Biochemist: The target is a cyanobacterial DUF2605 domain-containing protein: MSKAKLLREILGPLLEDYRYWFERSRRFLQEETLEFISPEAQQALLERVLAAQAELQAAEALYQLSDNEVGVDPALMAKWHRLLMECAELGRRFRQIHPSSDSSDP

The starting binder is an antibody Fv: VH: QVQLVQSGAEVKKPGASVKVSCKASGYTFTDYDMNWVRQAPRQGLEWMGMIIPSSGETRYAQKFKDRVTMTRDTSTSTVYMELSSLRSEDTAVYYCARFASNPFSTDDRDYWGQGTLVTVSS VL: DIVMTQTPLSLSVTPGQPASISCRSSESSPLQELFHGLYWYLHKPGQPPQLLIYLTSDRASGVPDRFSGSGSGTDFTLKISRVEAEDVGVYYCMQLLHLLFTFGGGTKVEIK

Modelled complex:
Amino acid sequence: MSKAKLLREILGPLLEDYRYWFERSRRFLQEETLEFISPEAQQALLERVLAAQAELQAAEALYQLSDNEVGVDPALMAKWHRLLMECAELGRRFRQIHPSSDSSDP
Amino acid sequence: QVQLVQSGAEVKKPGASVKVSCKASGYTFTDYDMNWVRQAPRQGLEWMGMIIPSSGETRYAQKFKDRVTMTRDTSTSTVYMELSSLRSEDTAVYYCARFASNPFSTDDRDYWGQGTLVTVSS
Amino acid sequence: DIVMTQTPLSLSVTPGQPASISCRSSESSPLQELFHGLYWYLHKPGQPPQLLIYLTSDRASGVPDRFSGSGSGTDFTLKISRVEAEDVGVYYCMQLLHLLFTFGGGTKVEIK
Repeated sequence: MSKAKLLREILGPLLEDYRYWFERSRRFLQEETLEFISPEAQQALLERVLAAQAELQAAEALYQLSDNEVGVDPALMAKWHRLLMECAELGRRFRQIHPSSDSSDP
Repeated sequence: QVQLVQSGAEVKKPGASVKVSCKASGYTFTDYDMNWVRQAPRQGLEWMGMIIPSSGETRYAQKFKDRVTMTRDTSTSTVYMELSSLRSEDTAVYYCARFASNPFSTDDRDYWGQGTLVTVSS
Repeated sequence: DIVMTQTPLSLSVTPGQPASISCRSSESSPLQELFHGLYWYLHKPGQPPQLLIYLTSDRASGVPDRFSGSGSGTDFTLKISRVEAEDVGVYYCMQLLHLLFTFGGGTKVEIK
């Protein structure tokens, strides 16, 4: 598999995945109050997600401008993955505390 | 009381287009992606694409990419799927669906529209 | 393009006996385990598909505990510990990879 084919088949879809899940994580952290962590911890995590979104946007731009030939530093992607692991864990905890609502009237 | 209500059945000739609507209610429209799935007679379920209502961004299955357009109107909480250059094999029931794919929501249920039969006949 | 392969294509089961359905994906995603995993649906004619399992192993609301899902990577399984008459229909796996949903080809379950 050529380098360019590998990047298009693996990296491109992966960058789209990270972009999507960082956006969902940002909305979650901005729109919900996580009572099981301090407000400061929630805000700090949100700032890390915003920083990751900026890093990802820059990486996507370089990838596109290079006609899909410039990759991403594996250490940076590992950082993004760990951040998404943290967000997913908070989502899991949030669902456990707030189980699915029924269609009920007051 | 999430509901997805689709427009009524359509009969079309080959080469025409069809536009099916799906009106969402009972939740914040922009919080969940909307999907379109079809099933032709004696065929399996086939995902056609999705739209992200907050941005209008779409993703389409490769099979439909050149013929499908999905749009939304956030003021009416409605999504639309338009399939062009219809063929007889496009005869199917078309569903809109909100999948349980949002891990940050306490609402882990799927919601499906009632289905819209589109018949393409010469 | 992602291919989801289900086996068997059909299954005829004596009531009260177990059933097992396999789903195999042509790809996996490093984010799959975190956010979406695999979904299982039961589809009966004249009704929209019914979600049974999401996140690979979590039962949807109202789904009996005789249904269980498992798997990781590219290999996933739906088990029905004791098949009942109401379980008849076509079962589909579904997966979100790279912002594209893909259904498996389906497994028809019938009662002997």

Where do they meet?

Structural biologist: On a largely helical surface. H: and L: mark the binder's heavy and light chains, each numbered sequentially; unprefixed residues are the target's. H:Phe104 in CDR-H3 lies among Arg24, Ser25, Phe28, Cys87 and Gly91, while CDR-L1 covers Trp21, Leu84, Met85 and Ala88. All structures and binding outcomes here are predicted, not measured.

Biochemist: Does L:F35Y send binding up, down or leave it flat?

Structural biologist: Flat, by prediction. Both rings rest against Trp21, Leu84 and Ala88. The hydroxyl adds a hydrogen bond to the Leu84 backbone, which may only repay the cost of shedding water. The parent sequence, meaning the best so far, is unchanged.

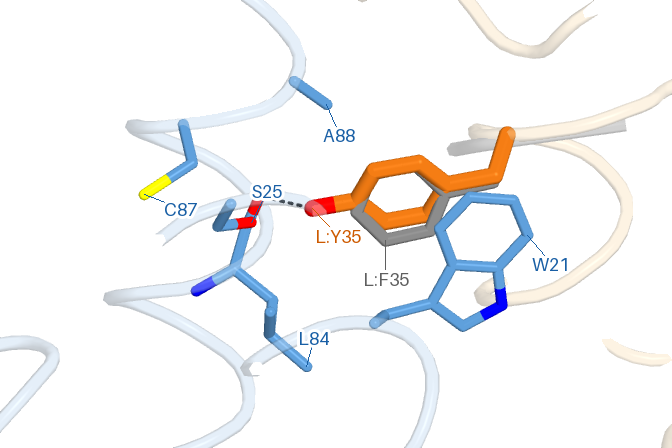
L:F35Y near Trp21, Leu84 and Ala88, with the old side chain gray, the new one orange and target residues blue. In every panel, a dashed line is a polar contact in that particular model; only those that persist from model to model count as bonds in the text.

Biochemist: Is L:L34Q with L:G37L favourable or unfavourable?

Structural biologist: Favourable in the model, and this becomes the parent sequence. L:Gln34 keeps Met85 but trades Leu84 and Ala88 for His81. L:Leu37 reaches Trp21, where glycine had no stable contact, and H:Phe104 also gains Trp21. Covering that indole plausibly helps, though this mutant alone cannot separate the substitutions.

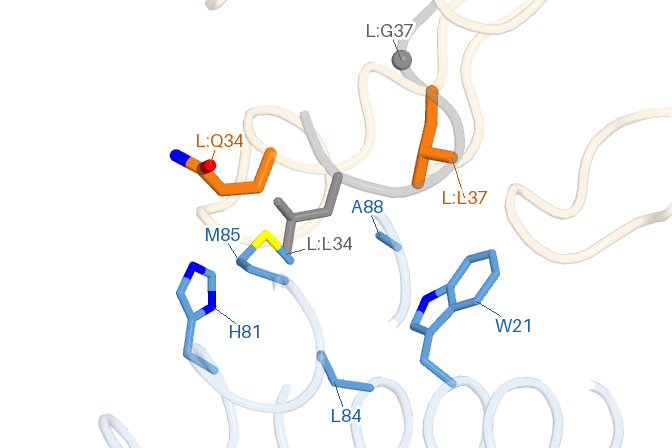
L:L34Q and L:G37L with Trp21, His81, Leu84 and Met85.

Biochemist: Does L:S61H bind more tightly or more loosely than the parent sequence?

Structural biologist: Neither; predicted binding is similar, so it is not kept. This CDR-L2 serine grazes Ser100, whereas histidine lies against Asp102. That peripheral contact seems worth little.

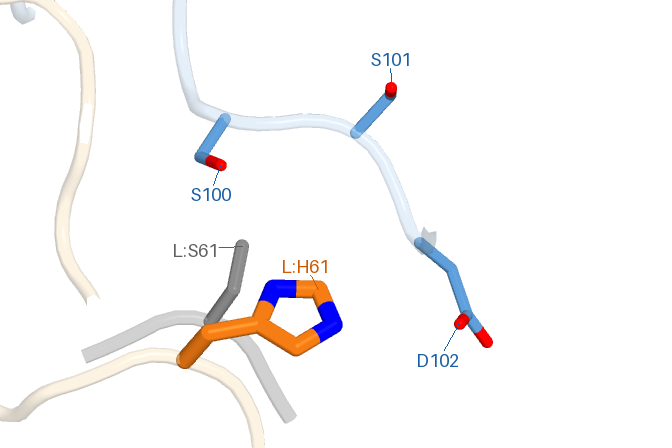
L:S61H beside Ser100, Ser101 and Asp102.

Biochemist: Up, down or flat for H:R109E with L:Q34H?

Structural biologist: Computed binding is flat, and the parent sequence stays. H:Arg109 in CDR-H3 only brushes Ser100, so little is lost when glutamate finds no partner. L:His34 holds Met85 but loses His81, and a salt bridge appears between L:Asp58 and Arg95. These changes may be minor or may cancel.

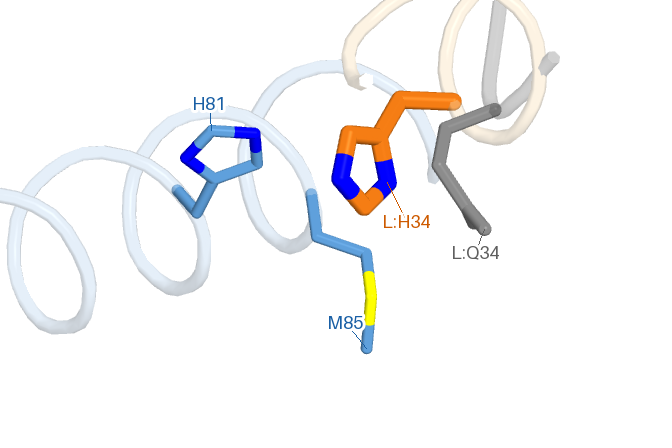
L:Q34H beside His81 and Met85.

Biochemist: Is H:E57D with H:T106A favourable or unfavourable?

Structural biologist: It looks neutral in the prediction, so neither is retained. The shorter aspartate in CDR-H2 loses the salt bridge to Arg19, while alanine in CDR-H3 touches Glu32 and Phe94 just as threonine does. That bridge appears dispensable, at least in this pairing.

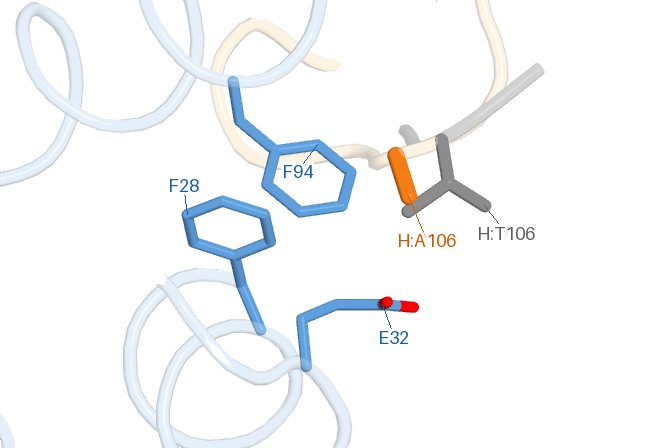
H:T106A with Phe28, Glu32 and Phe94.

Biochemist: Is binding tighter or looser with L:Q34L?

Structural biologist: Tighter, the model says, making this the parent sequence. Leucine keeps His81 and Met85 and regains Leu84, a greasy patch that probably suits it better than an amide. With the original leucine restored, only L:G37L differs from the start, so that substitution accounts for the net gain so far.

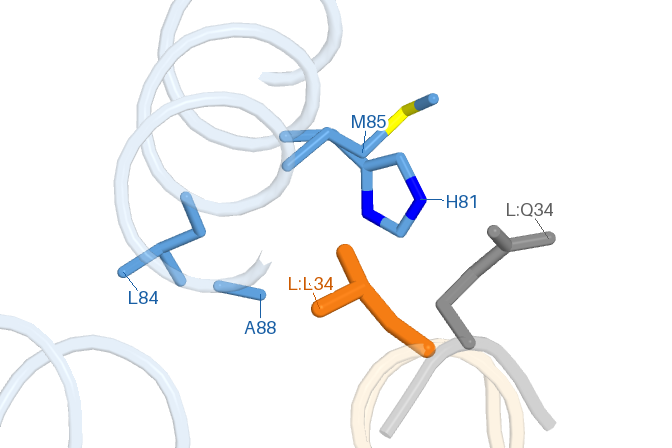
L:Q34L among His81, Leu84, Met85 and Ala88.

Biochemist: Which way does binding move with H:P103M, H:D108N and H:R109E, all in CDR-H3?

Structural biologist: Down, as modelled, and none is kept. H:Pro103 sits against Trp21, and its backbone hydrogen-bonds to Arg95; methionine loses both and merely skims the helix from Ala88 to Arg95. H:Asn108 preserves the hydrogen bond to Ser100, and H:Glu109 gives up only glancing contacts. Losing proline is a plausible cause, but it is not isolated.

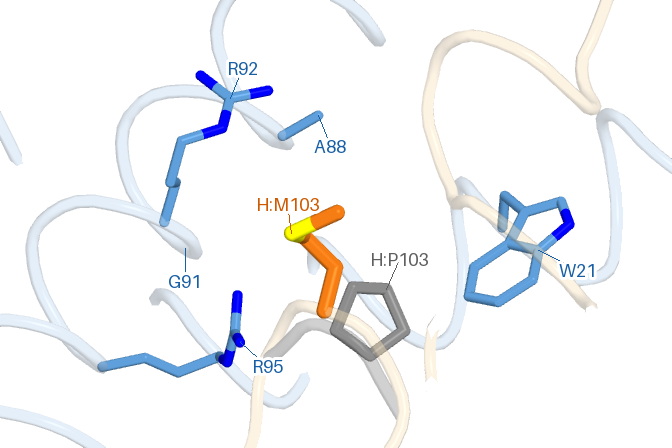
H:P103M with Trp21, Ala88, Gly91, Arg92 and Arg95.

Biochemist: Favourable or unfavourable: H:F104M with L:L37I?

Structural biologist: Unfavourable by prediction, so the parent sequence stands. Methionine retains Ser25, Phe28 and Cys87 but not Arg24 or Gly91. L:Ile37 still meets Trp21, although L:Leu31 and L:Leu96 come away from it. A flexible chain may fill the ring's space poorly, or isoleucine's branching may disturb its neighbours.

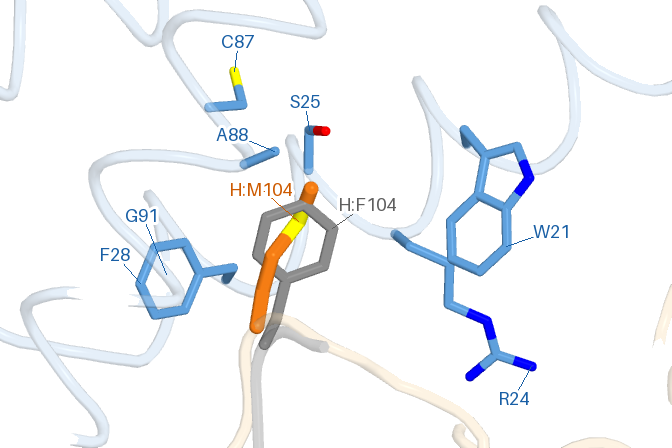
H:F104M among Arg24, Ser25, Phe28, Cys87 and Gly91.

Biochemist: Do H:D31R, H:N102D and L:Q32K together tighten or loosen binding?

Structural biologist: They are predicted to tighten it, and all enter the parent sequence. In CDR-H3, H:Asn102 hardly reaches Arg24, whereas aspartate settles against it in a salt bridge. H:Arg31 in CDR-H1 forfeits the bridge to Arg27, and neither L:Gln32 nor L:Lys32 has a lasting contact. The new charge pair is the likeliest explanation, though no mutant tests it alone.

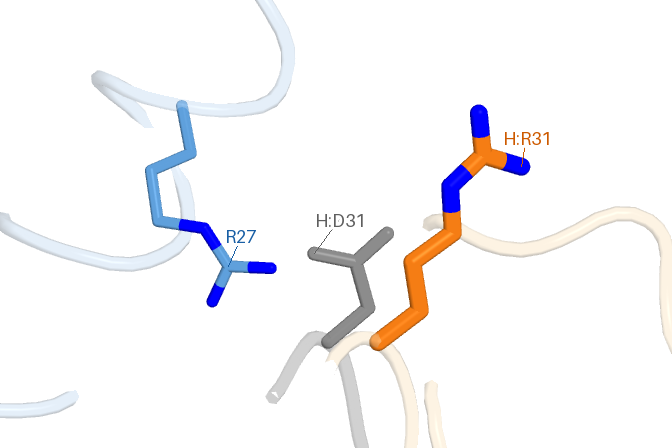
H:D31R near Arg27.

Biochemist: Up, down or flat for H:P103W?

Structural biologist: Down in the model, so proline stays. Tryptophan keeps the Trp21 contact and the backbone bond to Arg95, and adds Ala88. But the binder shifts, separating H:Phe104 from Gly91, H:Thr106 from His98 and L:Leu31 from Asp17. Compact, rigid proline probably helps the surrounding residues seat.

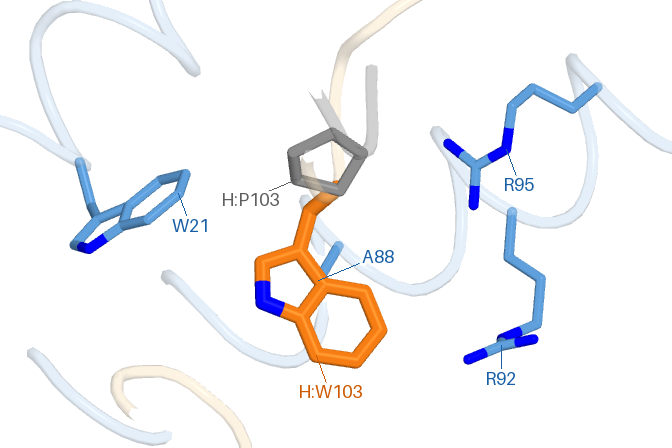
H:P103W beside Trp21, Ala88, Arg92 and Arg95.

Biochemist: Is H:D107H favourable or unfavourable?

Structural biologist: Neither; it computes as neutral and is not adopted. Histidine removes a negative charge close to the target's Asp102, hydrogen-bonds to the Ser103 backbone and touches Ser104. This stretch near the target's end may be too mobile to reward that.

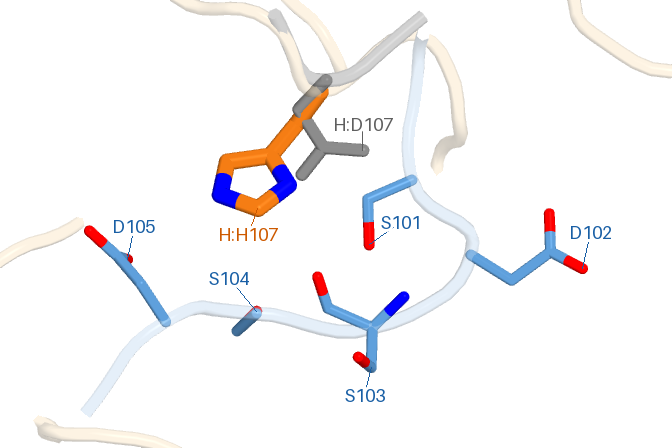
H:D107H alongside Asp102, Ser103 and Ser104.

Biochemist: Does H:P103W with H:T106P bind more tightly or more loosely?

Structural biologist: More loosely, by prediction, and both are dropped. Tryptophan again adds Ala88 to proline's contacts. H:Thr106 leans on Phe94 and His98, which H:Pro106 only grazes. Since tryptophan alone already does worse, the effect of H:T106P is uncertain.

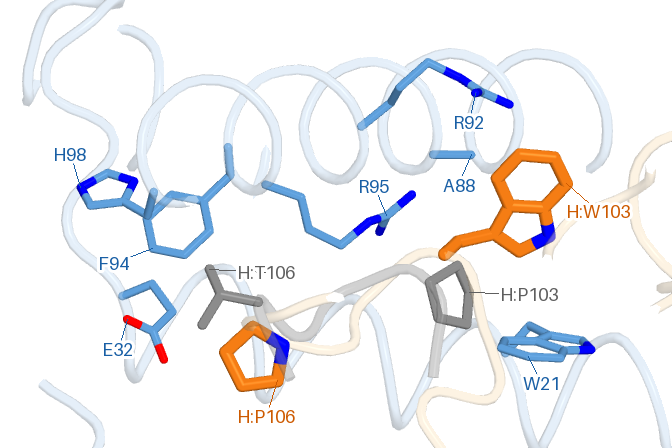
H:T106P and H:P103W with Trp21, Phe94, Arg95 and His98.

Biochemist: And H:P103W with L:L96F: up, down or flat?

Structural biologist: Modelled binding goes down, leaving the parent sequence in place. In CDR-L3, phenylalanine engages Tyr20 and Trp21, where leucine just skirts Trp21. H:Trp103 sits as before, while L:Leu31 loses Asp17 and Trp21. The added aromatic packing does not rescue the tryptophan mutant.

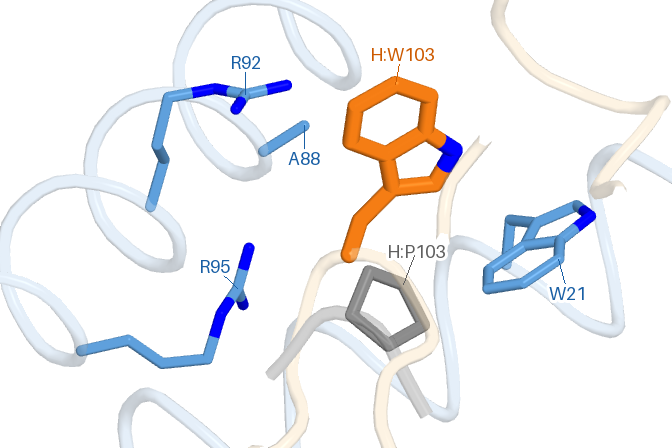
H:P103W with Trp21, Ala88, Arg92 and Arg95.

Biochemist: Is H:F104W with L:L31Q favourable or unfavourable?

Structural biologist: Strongly unfavourable in the prediction; neither is kept. Tryptophan preserves phenylalanine's contacts and adds a hydrogen bond to the Cys87 backbone. L:Gln31 keeps Asp17 and Trp21 but loses Tyr18. The contacts hardly explain so large a drop; crowding by the indole or burial of the amide could contribute.

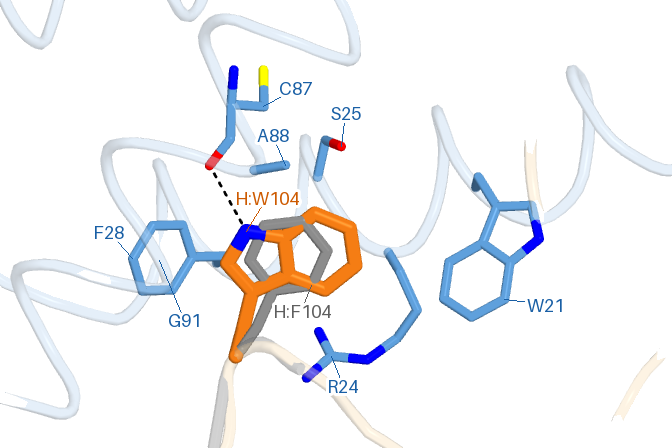
H:F104W among Trp21, Arg24, Phe28, Cys87 and Gly91.

Biochemist: Tighter or looser with L:F35T?

Structural biologist: Much looser, as computed, so phenylalanine remains. Its ring spans Trp21 and Ala88, while threonine makes no stable contact, and L:Leu31 loses Trp21 too. Given that tyrosine is tolerated, the position seems to need a ring's reach and surface.

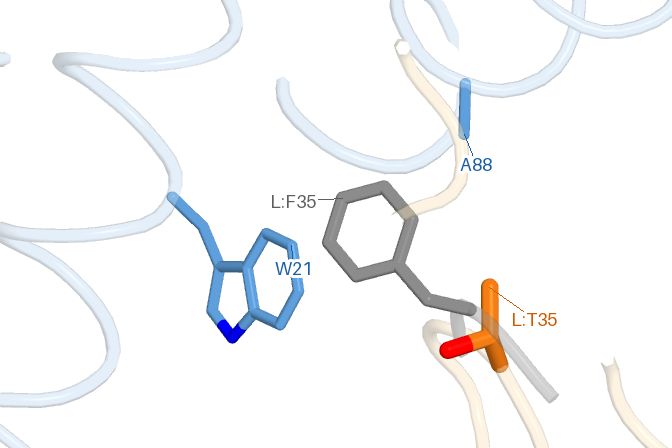
L:F35T near Trp21 and Ala88.

Biochemist: Does binding rise, fall or hold with H:F104Y, L:L34F and L:S61H?

Structural biologist: It is expected to fall, and the parent sequence holds. H:Tyr104 hydrogen-bonds to Ser25 but leaves Trp21. L:Phe34 exchanges His81 and Met85 for Trp21 and Ala88, while L:Leu31 moves off Asp17, Tyr18 and Trp21, suggesting a rearranged loop. L:His61 meets Asp102 again; it was neutral alone, so suspicion falls on the other substitutions.

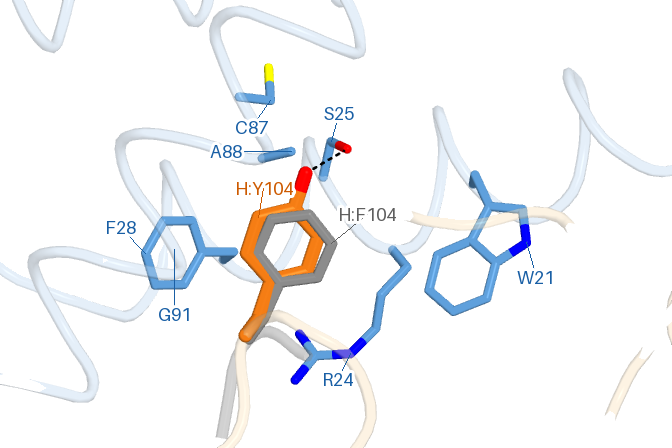
H:F104Y among Trp21, Ser25, Phe28 and Cys87.

Biochemist: Favourable or unfavourable: H:F104V with L:L34N?

Structural biologist: Very unfavourable, the model says, and both are discarded. Valine no longer reaches Trp21 or Gly91, asparagine gives up leucine's hold on His81, Leu84 and Met85, and the binder changes position. Both remove hydrophobic surface, probably the cause, though their shares are unknown.

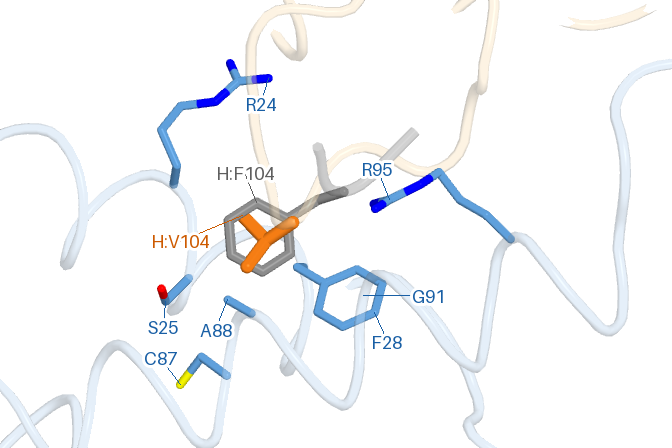
H:F104V with Arg24, Ser25, Phe28, Cys87 and Gly91.

Biochemist: Which sequence is best overall?

Structural biologist: The one carrying H:D31R, H:N102D, L:Q32K and L:G37L. It is predicted to bind far better than the start, with a confidently modelled interface: VH: QVQLVQSGAEVKKPGASVKVSCKASGYTFTRYDMNWVRQAPRQGLEWMGMIIPSSGETRYAQKFKDRVTMTRDTSTSTVYMELSSLRSEDTAVYYCARFASDPFSTDDRDYWGQGTLVTVSS VL: DIVMTQTPLSLSVTPGQPASISCRSSESSPLKELFHLLYWYLHKPGQPPQLLIYLTSDRASGVPDRFSGSGSGTDFTLKISRVEAEDVGVYYCMQLLHLLFTFGGGTKVEIK

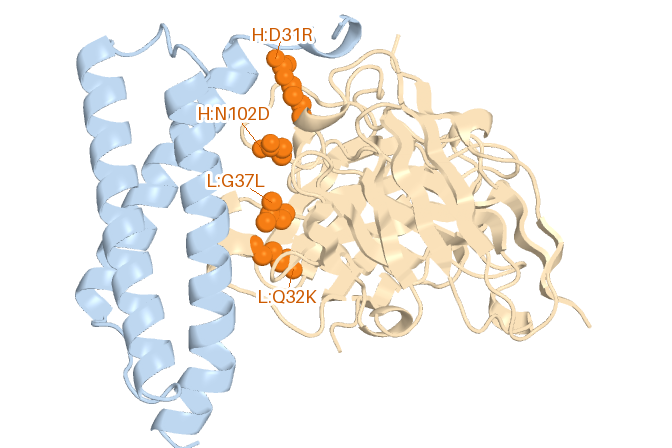
The final complex, with the target pale blue, the binder pale orange and side chains that differ from the start as orange spheres.

Biochemist: What does this target want from a binder?

Structural biologist: The predictions favour well-fitted hydrophobic cover around Trp21: leucine at L:37, an aromatic ring at L:35 and compact proline at H:103, with leucine at L:34 against Leu84 and Met85. They also favour keeping H:Phe104 and L:Leu31 and placing an acid at H:102 opposite Arg24, although that evidence comes from combined substitutions.

They disfavour small or polar replacements for the hydrophobic residues of CDR-L1, and extra bulk at H:103. Added hydrogen bonds and contacts with the target's tail bring no evident predicted gain, so the packing around Trp21 should not be traded for them.